# A nanobody against a gluconate 2-dehydrogenase subunit 3 family protein

## The starting interface

The starting design is a 126-residue nanobody whose CDR3 loop lies across helices and loops of the target, a gluconate 2-dehydrogenase subunit 3 family protein from Oceanospirillales.

Target: MLKLIAAAPLYWQQAYAGALDFQSSPSNNRRLLAVTLDILIPRDITPSATDLKLDVEIMSLADQVSRYPELLEQGLGWLESTSIRSFNKAFLELQLEHQNLIVDTAFNQPDMTLPKVFIERLRDDVMTLYYHHNAAWEGMEIEQPIQPTGYPKHDKSPEEL

Starting nanobody: EVQLQASGGGLVQAGGSLRLSCAASGRTSSIVATAWFRQAPGKEREFVTAITWSGGSTSYTDSVKGRFTISRDNAKNTVYLEMNSLKPEDTAVYYCATMVNQDFLVVDNEDFYDYWGQGTQVTVSS

The predicted pose of the binder on its target:
């Protein structure tokens, strides 16, 4: 009993860690997706794609659309292969500038090719999901506007900042 | 279900021409694109050309641009590949394939095709 319990956790960790290191592993693909989405919708004054967990929502959407899981797997694989061919490094290890260049390259591929279809669909879907969050966020602000406290967001609250 | 019948292969001298046909039957209204792939002995199967069922958009691999023309006859549910200026490097088994019921027109990747014909041999002698 005790030996099996100790071995099981260690065995499980080794198998799972190996999957994370593979290019085609589900865990690696999730990280590739997350970084790619944050290139498409980066963090600035507004949240990034992953700040709103849109990587989770894209994976959920893909499970509902025929061929979308294959598109994601193959498209993320193209990013990784292009990264290795162009920079001799895994995509996740690149500087942001080089990651941006690879994503731009996908957008510039011919129509009806894997990278083009992949990146355009991904952008369209993540933008749609992002705006859904914006609309829901705006709708949630109704209960107590800051009006009564007299410190509107304008430059007119000199004393109340 | 879609069934595909590929035909028109044969032996031809370099510089010659051949015309391949891919006739579709069954649930043909579900087809969104048809492509030709080819496999030379000892090599992986590779994309040659594709045409969309709606709009007739075409794609060609670089090595065949200007020499091969894909076309369709919707009334006959048939796609044609006109191959001109044939080279020994074009020697392969040519397969037609269709993708059905999807919005992802990834025409250059065989994993996106649902139904495949049996192939037809094209041999270009020097």
């Amino acid at each position: 009993m005790l030996k099996l319990i100790a071995a099981a956790p260690l065995y499980w960790q080794q198998a799972y860690a190996g999957a994370l290191d593979f290019q085609s592993s589900p865990s690696n693909n999730r990280r590739l997706l997350a970084v790619t989405l944050d290139i498409l919708i980066p963090r600035d004054i507004t949240p990034s794609a992953t700040d709103l967990k849109l990587d989770v929502e894209i994976m959920s959407l893909a499970d509902q659309v025929s061929r979308y899981p294959e598109l994601l797997e193959q498209g993320l694989g193209w990013l990784e292969s292009t990264s290795i061919r162009s920079f001799n490094k895994a995509f996740l290890e690149l500087q942001l500038e080089h990651q941006n260049l690879i994503v731009d390259t996908a957008f510039n591929q011919p129509d009806m090719t894997l990278p083009k279809v992949f990146i355009e669909r991904l952008r369209d879907d993540v933008m749609t999901l992002y705006y859904h969050h914006n609309a829901a966020w705006e709708g949630m602000e109704i209960e107590q506007p800051i009006q009564p406290t007299g410190y509107p967001k304008h430059d007119k609250s000199p004393e109340e900042l | 279900e879609v069934q595909l019948q590929a035909s028109g292969g044969g032996l031809v001298q370099a510089g010659g021409s051949l015309r391949l046909s891919c006739a579709a039957s069954g649930r043909t209204s579900s087809i969104v694109a048809t492509a030709w792939f080819r496999q030379a002995p000892g090599k992986e199967r590779e994309f040659v050309t594709a045409i969309t069922w709606s709009g007739g958009s075409t794609s060609y691999t670089d090595s065949v641009k200007g020499r091969f023309t894909i076309s369709r006859d919707n009334a006959k549910n048939t796609v044609y590949l006109e191959m001109n200026s044939l080279k020994p490097e074009d020697t392969a088994v040519y397969y037609c394939a269709t993708m059905v019921n999807q919005d992802f027109l990834v025409v250059d990747n065989e994993d996106f095709y649902d139904y495949w014909g049996q192939g037809t041999q094209v041999t270009v002698s020097s």

All structures, and all gains, losses and ties described here, are computational estimates rather than measurements. Each chain is numbered sequentially, without an antibody numbering scheme.

The binder's Phe104 rests against target Val65, Arg67, Tyr68, Leu71, Val117 and Arg121. Binder residues 106 to 108 follow the target's Met112 to Leu114, while the binder's Asp111, Phe112 and Asp114 face the region from target Arg67 to Gln74. In CDR2, Ser57 touches target Met112.

Each variant is built on, and compared with, the best design so far: the incumbent.

## CDR3 along the Glu70–Gln74 helix

Problem: What does Phe112Thr do to the binder?

Solution: Predicted binding is greatly reduced. The ring lies against target Arg67, Glu70 and Leu71, whereas threonine only grazes Arg67. Binder Asp111 also loses its hydrogen bonds to Arg67 and Gln74, although binder Gln102 gains one to Arg67. A large side chain probably both covers this surface and steadies its neighbor.

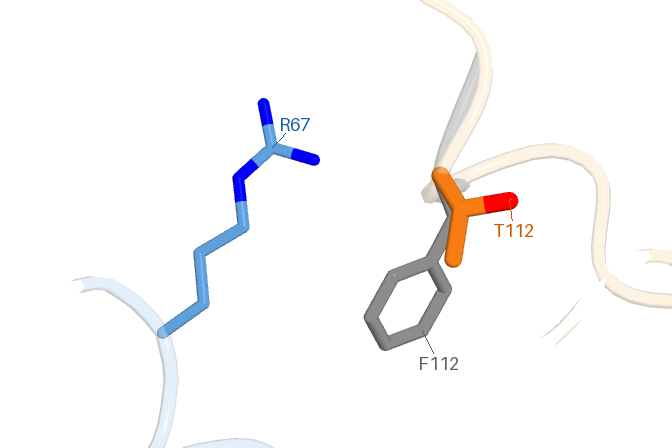
Phe112Thr near target Arg67, with the old binder overlaid on the new pose, the old side chain gray, the new orange and target residues blue. In every panel, a dashed line is a polar contact in that particular model; the text follows the consensus of the predictions, so the two can differ.

Problem: Next door, how does the binder's Asp111Asn fare?

Solution: This variant is more likely to bind, by the model, and becomes the incumbent. Asparagine keeps the backbone hydrogen bond to target Arg67 and the hydrogen bond to Gln74, and now also packs against Gln74. Elsewhere, binder Leu105 gains contact with target Met112. A neutral amide may sit more comfortably than a carboxylate near the target's acidic Glu70.

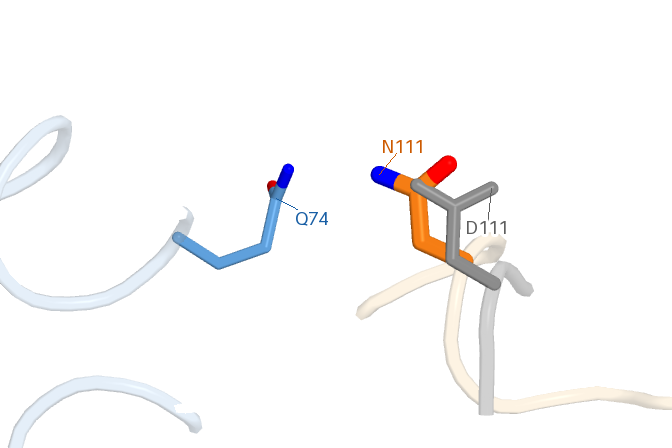
Asp111Asn beside target Gln74.

Problem: With Asn111 in place, what follows from Phe112Trp?

Solution: Predicted binding is essentially unchanged, so phenylalanine stays. Tryptophan keeps the incumbent's packing on target Glu70, Leu71 and Gln74, extends it to Arg67, and hydrogen-bonds to both Arg67 and Gln74. However, binder Asn111 loses its bond to Gln74, and binder Asp114 its salt bridge to Arg67. The gains and losses plausibly cancel.

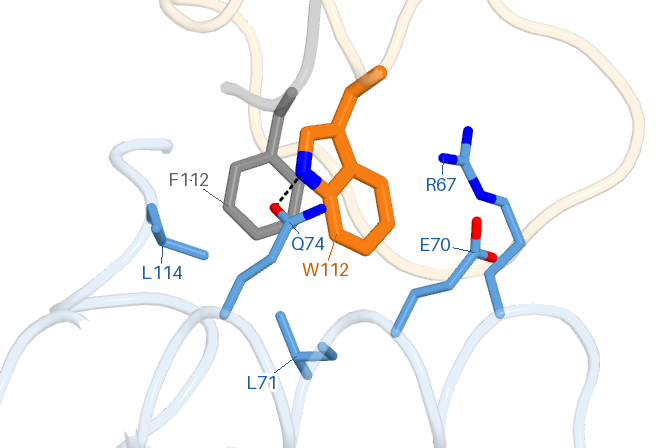
Phe112Trp among target Arg67, Glu70, Leu71, Gln74 and Leu114.

## The patch around target Val117

Problem: Binder Val106 meets target Leu114 and Val117. What is the effect of Val106Leu?

Solution: It is predicted to be strongly deleterious. Leucine contacts target Thr113 and Leu114 but no longer Val117. Binder Asp108 loses its hydrogen bond to the target Leu114 backbone, and binder Asn111 its bond to Gln74. The space seems sized for valine, with a longer side chain displacing the loop.

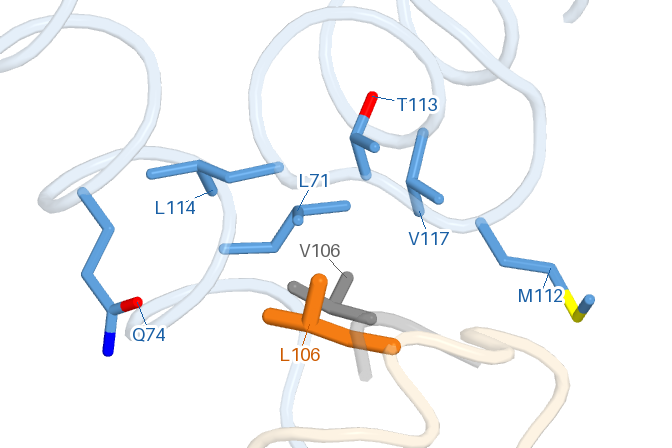
Val106Leu with target Leu71, Gln74, Met112, Thr113, Leu114 and Val117.

Problem: Phe104Tyr adds a hydroxyl to the binder's ring. How does it compare?

Solution: The mutation is expected to reduce affinity. Tyrosine gains a hydrogen bond to target Arg121 and keeps most of the packing, but loses Val65. Perhaps the new bond does not repay the cost of stripping water from a hydroxyl in these partly hydrophobic surroundings.

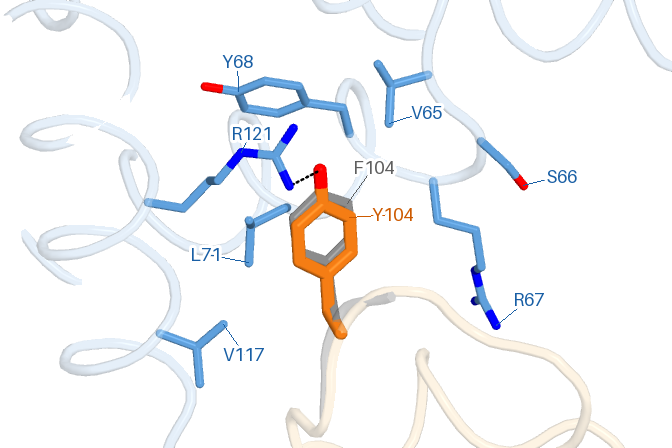
Phe104Tyr among target Val65, Ser66, Arg67, Tyr68, Leu71, Val117 and Arg121.

## Around target Gln74, Met112 and Arg67

Problem: In the incumbent, binder Asn109 hydrogen-bonds to target Gln74 and packs against Leu114. What about Asn109Thr?

Solution: It is predicted to be neutral and is not kept. Threonine only brushes those residues. Binder Asn111 also loses its bond to Gln74, and binder Leu105 its packing on target Met112. The contacts do not explain why these losses are tolerated.

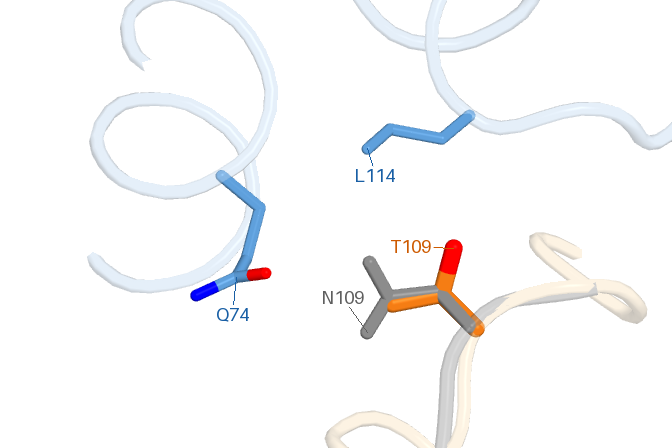
Asn109Thr beside target Gln74 and Leu114.

Problem: Over in CDR2, what comes of Ser57Gly?

Solution: The computed effect is negligible, and serine stays. Serine leans on target Met112, while glycine hardly reaches it. That contact apparently contributes little.

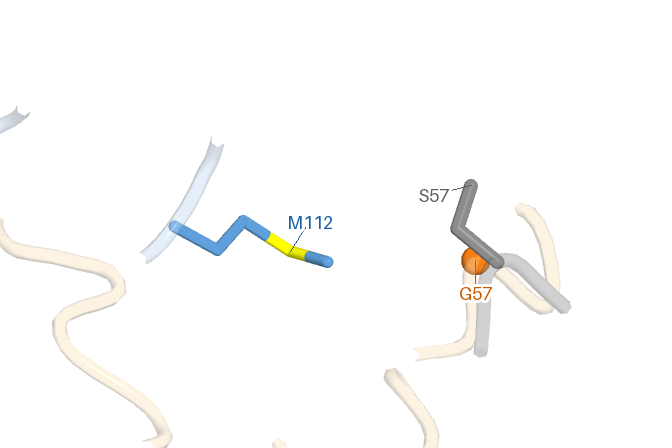
Ser57Gly next to target Met112.

Problem: Back in CDR3, what does the binder's Tyr113Leu do?

Solution: It is expected to enhance affinity, making Asp111Asn/Tyr113Leu the incumbent. Tyrosine only skims target Arg67, and leucine has no persistent target contact, so the contacts do not explain the gain. An effect on the loop's own shape is possible.

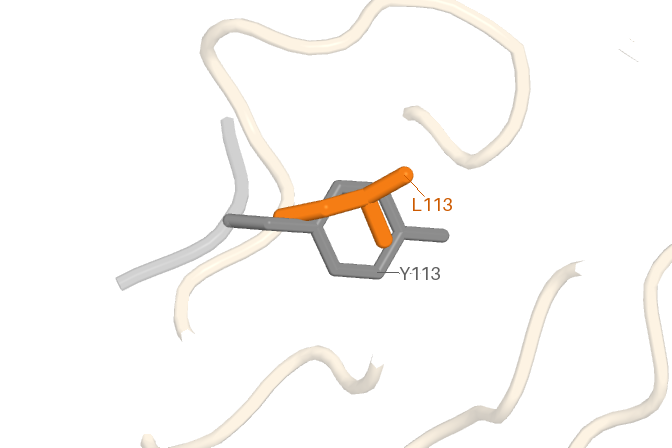
Tyr113Leu, with no target residue close enough to draw.

## The flanks of the CDR3 contact

Problem: Binder Asp103 packs against and hydrogen-bonds to Ser66, in a target loop. How does Asp103Asn compare?

Solution: Predicted binding is unchanged, and the incumbent stands. Asparagine bonds to the Ser66 backbone instead, without the packing. The negative charge appears unnecessary.

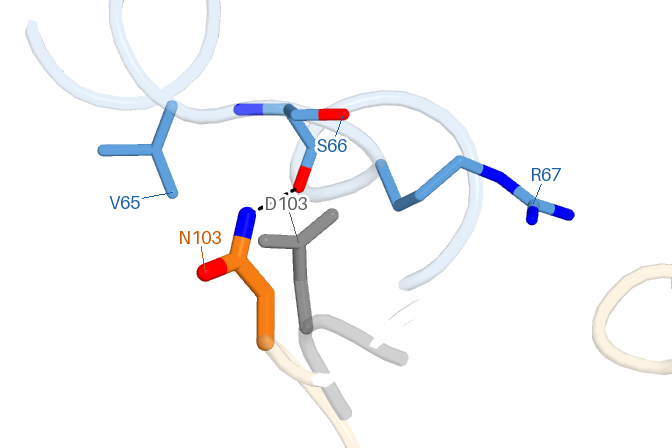
Asp103Asn near target Val65, Ser66 and Arg67.

Problem: What happens at binder position 109 with Asn109Val?

Solution: This variant is less likely to bind, by the model. Valine keeps contact with target Leu114 but cannot hydrogen-bond to Gln74. Binder Phe104 loses its packing on target Arg121, while binder Asp103 gains a salt bridge there and binder Thr52 reaches target Met112. Threonine also lost the Gln74 bond, at no predicted cost in the earlier background, so polarity may matter more than that particular bond.

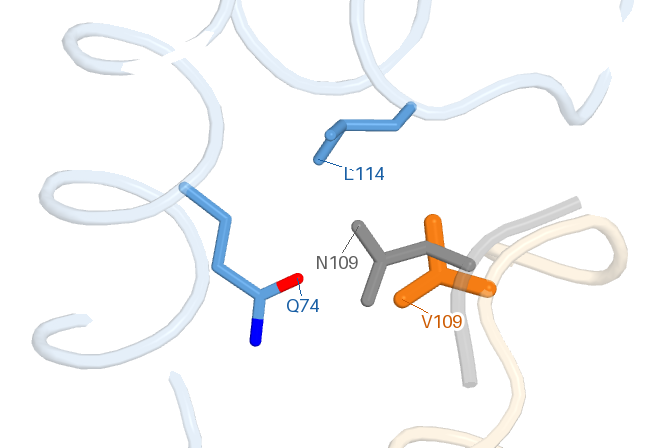
Asn109Val beside target Gln74 and Leu114.

Problem: Asp103Gly removes a binder side chain altogether. What is the result?

Solution: The mutation is computed to be neutral and is not adopted. The hydrogen bond and packing with target Ser66 disappear, and glycine makes no lasting contact. Such an interaction may be worth little because water can replace it.

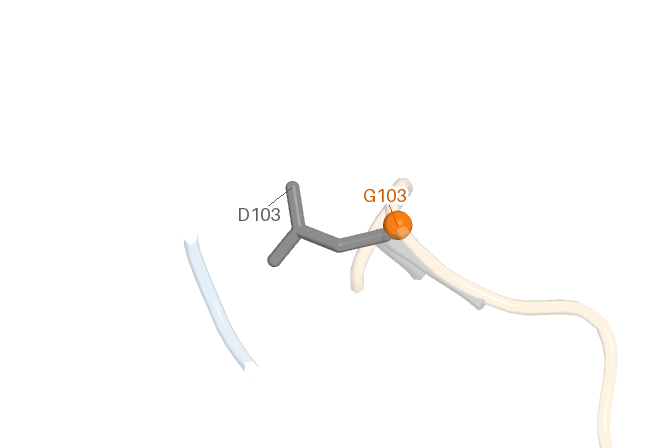
Asp103Gly, with the old binder overlaid on the new pose and no target residue near enough to show.

Problem: Binder Leu105 rests on target Met112. What does Leu105Ile change?

Solution: Predicted binding is about the same, so leucine remains. Isoleucine also packs against Met112. The flexible methionine can presumably accommodate either branching pattern in a hydrophobic partner of this size.

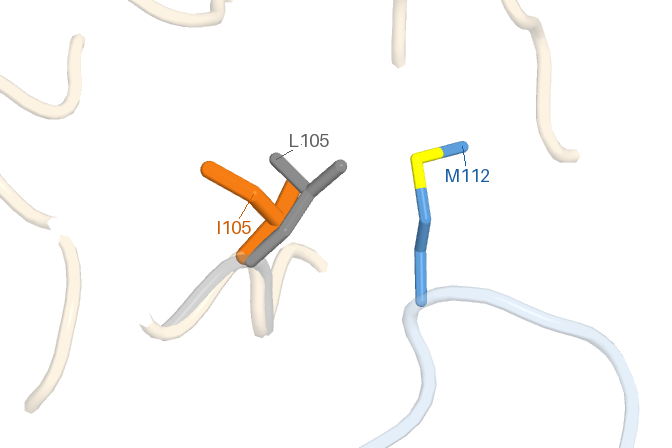
Leu105Ile against target Met112.

Problem: Returning to binder position 112, how does Phe112Val fare?

Solution: It is computed to be highly unfavorable. The packing on target Glu70, Leu71 and Gln74 vanishes. Binder Asn111 loses its bonds to Arg67 and Gln74, and binder Asn109 leaves target Leu114, though binder Ser59 gains a hydrogen bond to the backbone of the target's Asp111. Together with the threonine and tryptophan variants, this suggests a need for a broad ring that a small hydrophobic group cannot meet.

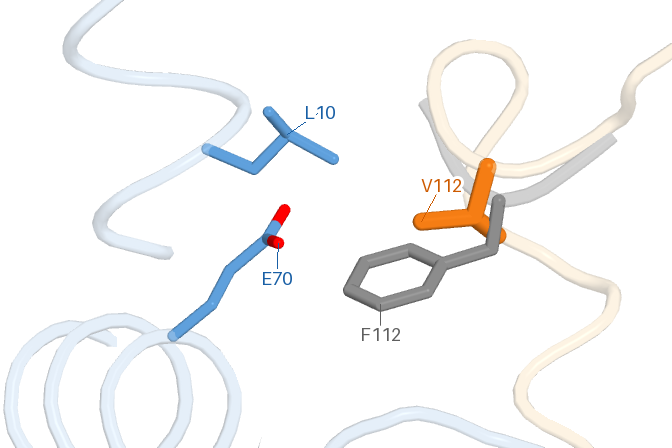
Phe112Val with target Leu10 and Glu70, the old binder overlaid on the new pose.

Problem: Proline restricts the backbone. What does Asp103Pro do to the binder?

Solution: It is predicted to be neutral, leaving the incumbent in place. Proline packs against target Ser66 without the hydrogen bond. With asparagine, glycine and proline all tolerated, this position seems to ask little of its side chain.

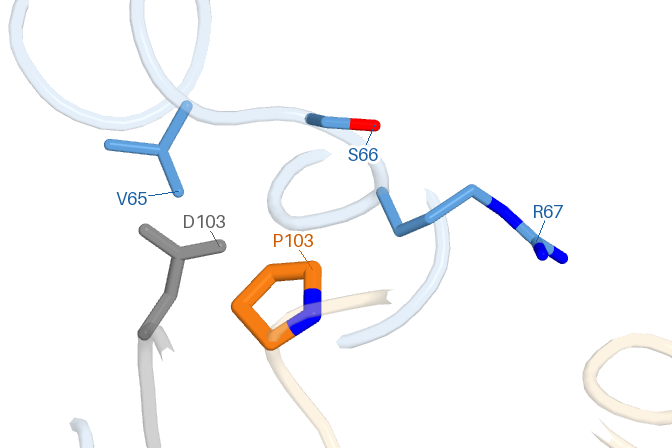
Asp103Pro near target Val65, Ser66 and Arg67.

## The loop at target Met112

Problem: Binder Val107 packs against target Met112, and their backbones share a hydrogen bond. What follows from Val107Phe?

Solution: Predicted binding is reduced. Phenylalanine keeps both interactions, so the contacts offer no explanation. Valine's preference for an extended backbone may suit this pairing better.

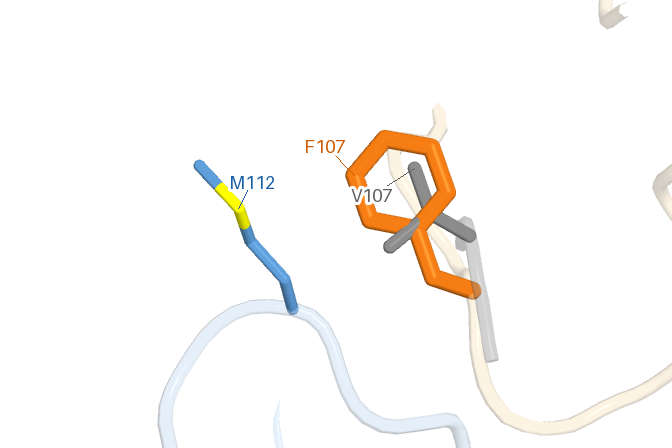
Val107Phe beside target Met112, with the old binder overlaid on the new pose.

Problem: What is the effect of the binder's Leu105Ala?

Solution: It is computed to be unfavorable. Leucine's packing on target Met112 gives way to glancing contact with Met112 and Val117, although binder Thr52 now meets Met112. Since isoleucine is tolerated, the likely cause is lost hydrophobic bulk.

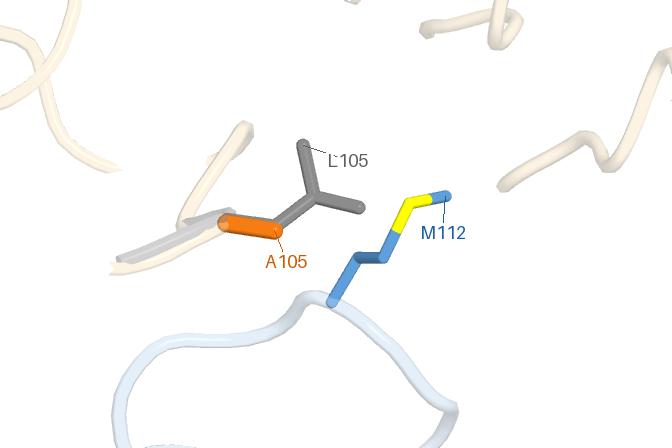
Leu105Ala next to target Met112.

Problem: How does Ser57Gly behave now that the binder carries Leu113?

Solution: Predicted binding is again unchanged, and serine is retained. Contact with target Met112 fades as before, supporting a minor role for this CDR2 side chain.

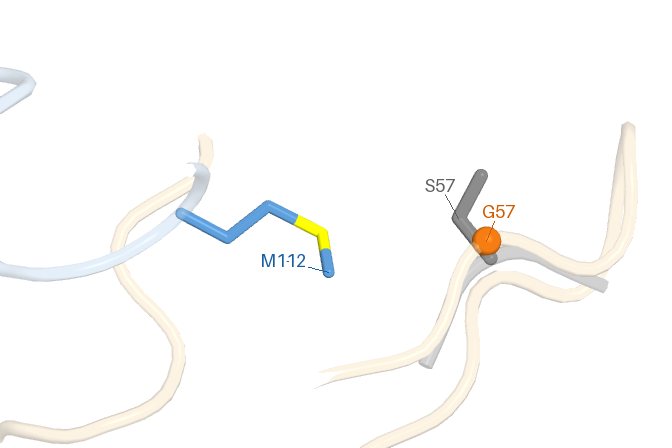
Ser57Gly beside target Met112.

## What the target wants

The best design overall is Asp111Asn/Tyr113Leu. Its predicted binding is greatly improved over the start, and its interface is modelled with confidence.

Final nanobody: EVQLQASGGGLVQAGGSLRLSCAASGRTSSIVATAWFRQAPGKEREFVTAITWSGGSTSYTDSVKGRFTISRDNAKNTVYLEMNSLKPEDTAVYYCATMVNQDFLVVDNENFLDYWGQGTQVTVSS

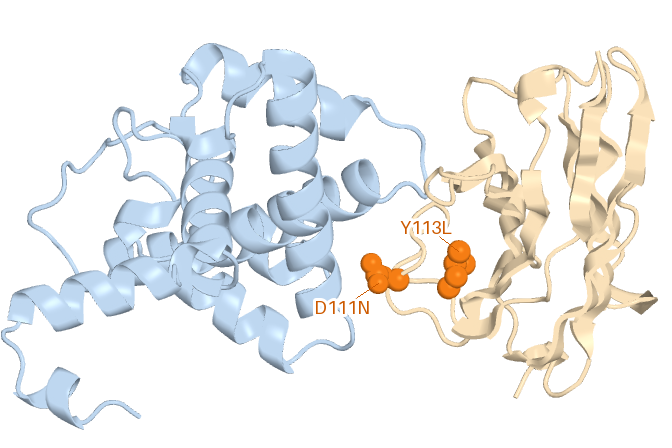
The final complex, with the target pale blue, the binder pale orange and the side chains at Asp111Asn/Tyr113Leu as orange spheres.

The predictions favor an interface carried by CDR3 and anchored by aromatic rings. Binder position 104 prefers phenylalanine to tyrosine against target Arg67, Tyr68, Leu71, Val117 and Arg121. Binder position 112 takes phenylalanine or tryptophan over target Glu70, Leu71 and Gln74.

Between these anchors, the favored binder has leucine or isoleucine at 105 against target Met112, and compact valines at 106 and 107. Its Asp108, never varied, hydrogen-bonds to the target Leu114 backbone. Near target Gln74, the predictions favor a polar residue at binder position 109 and asparagine over aspartate at 111. Leucine is preferred to tyrosine at binder position 113 for unclear reasons, while 57 and 103 tolerate the substitutions tried.

The changes to avoid in the binder, by these predictions, are above all a small side chain at 112 or leucine at 106, followed by a hydroxyl on the ring at 104, alanine at 105, phenylalanine at 107 and valine at 109.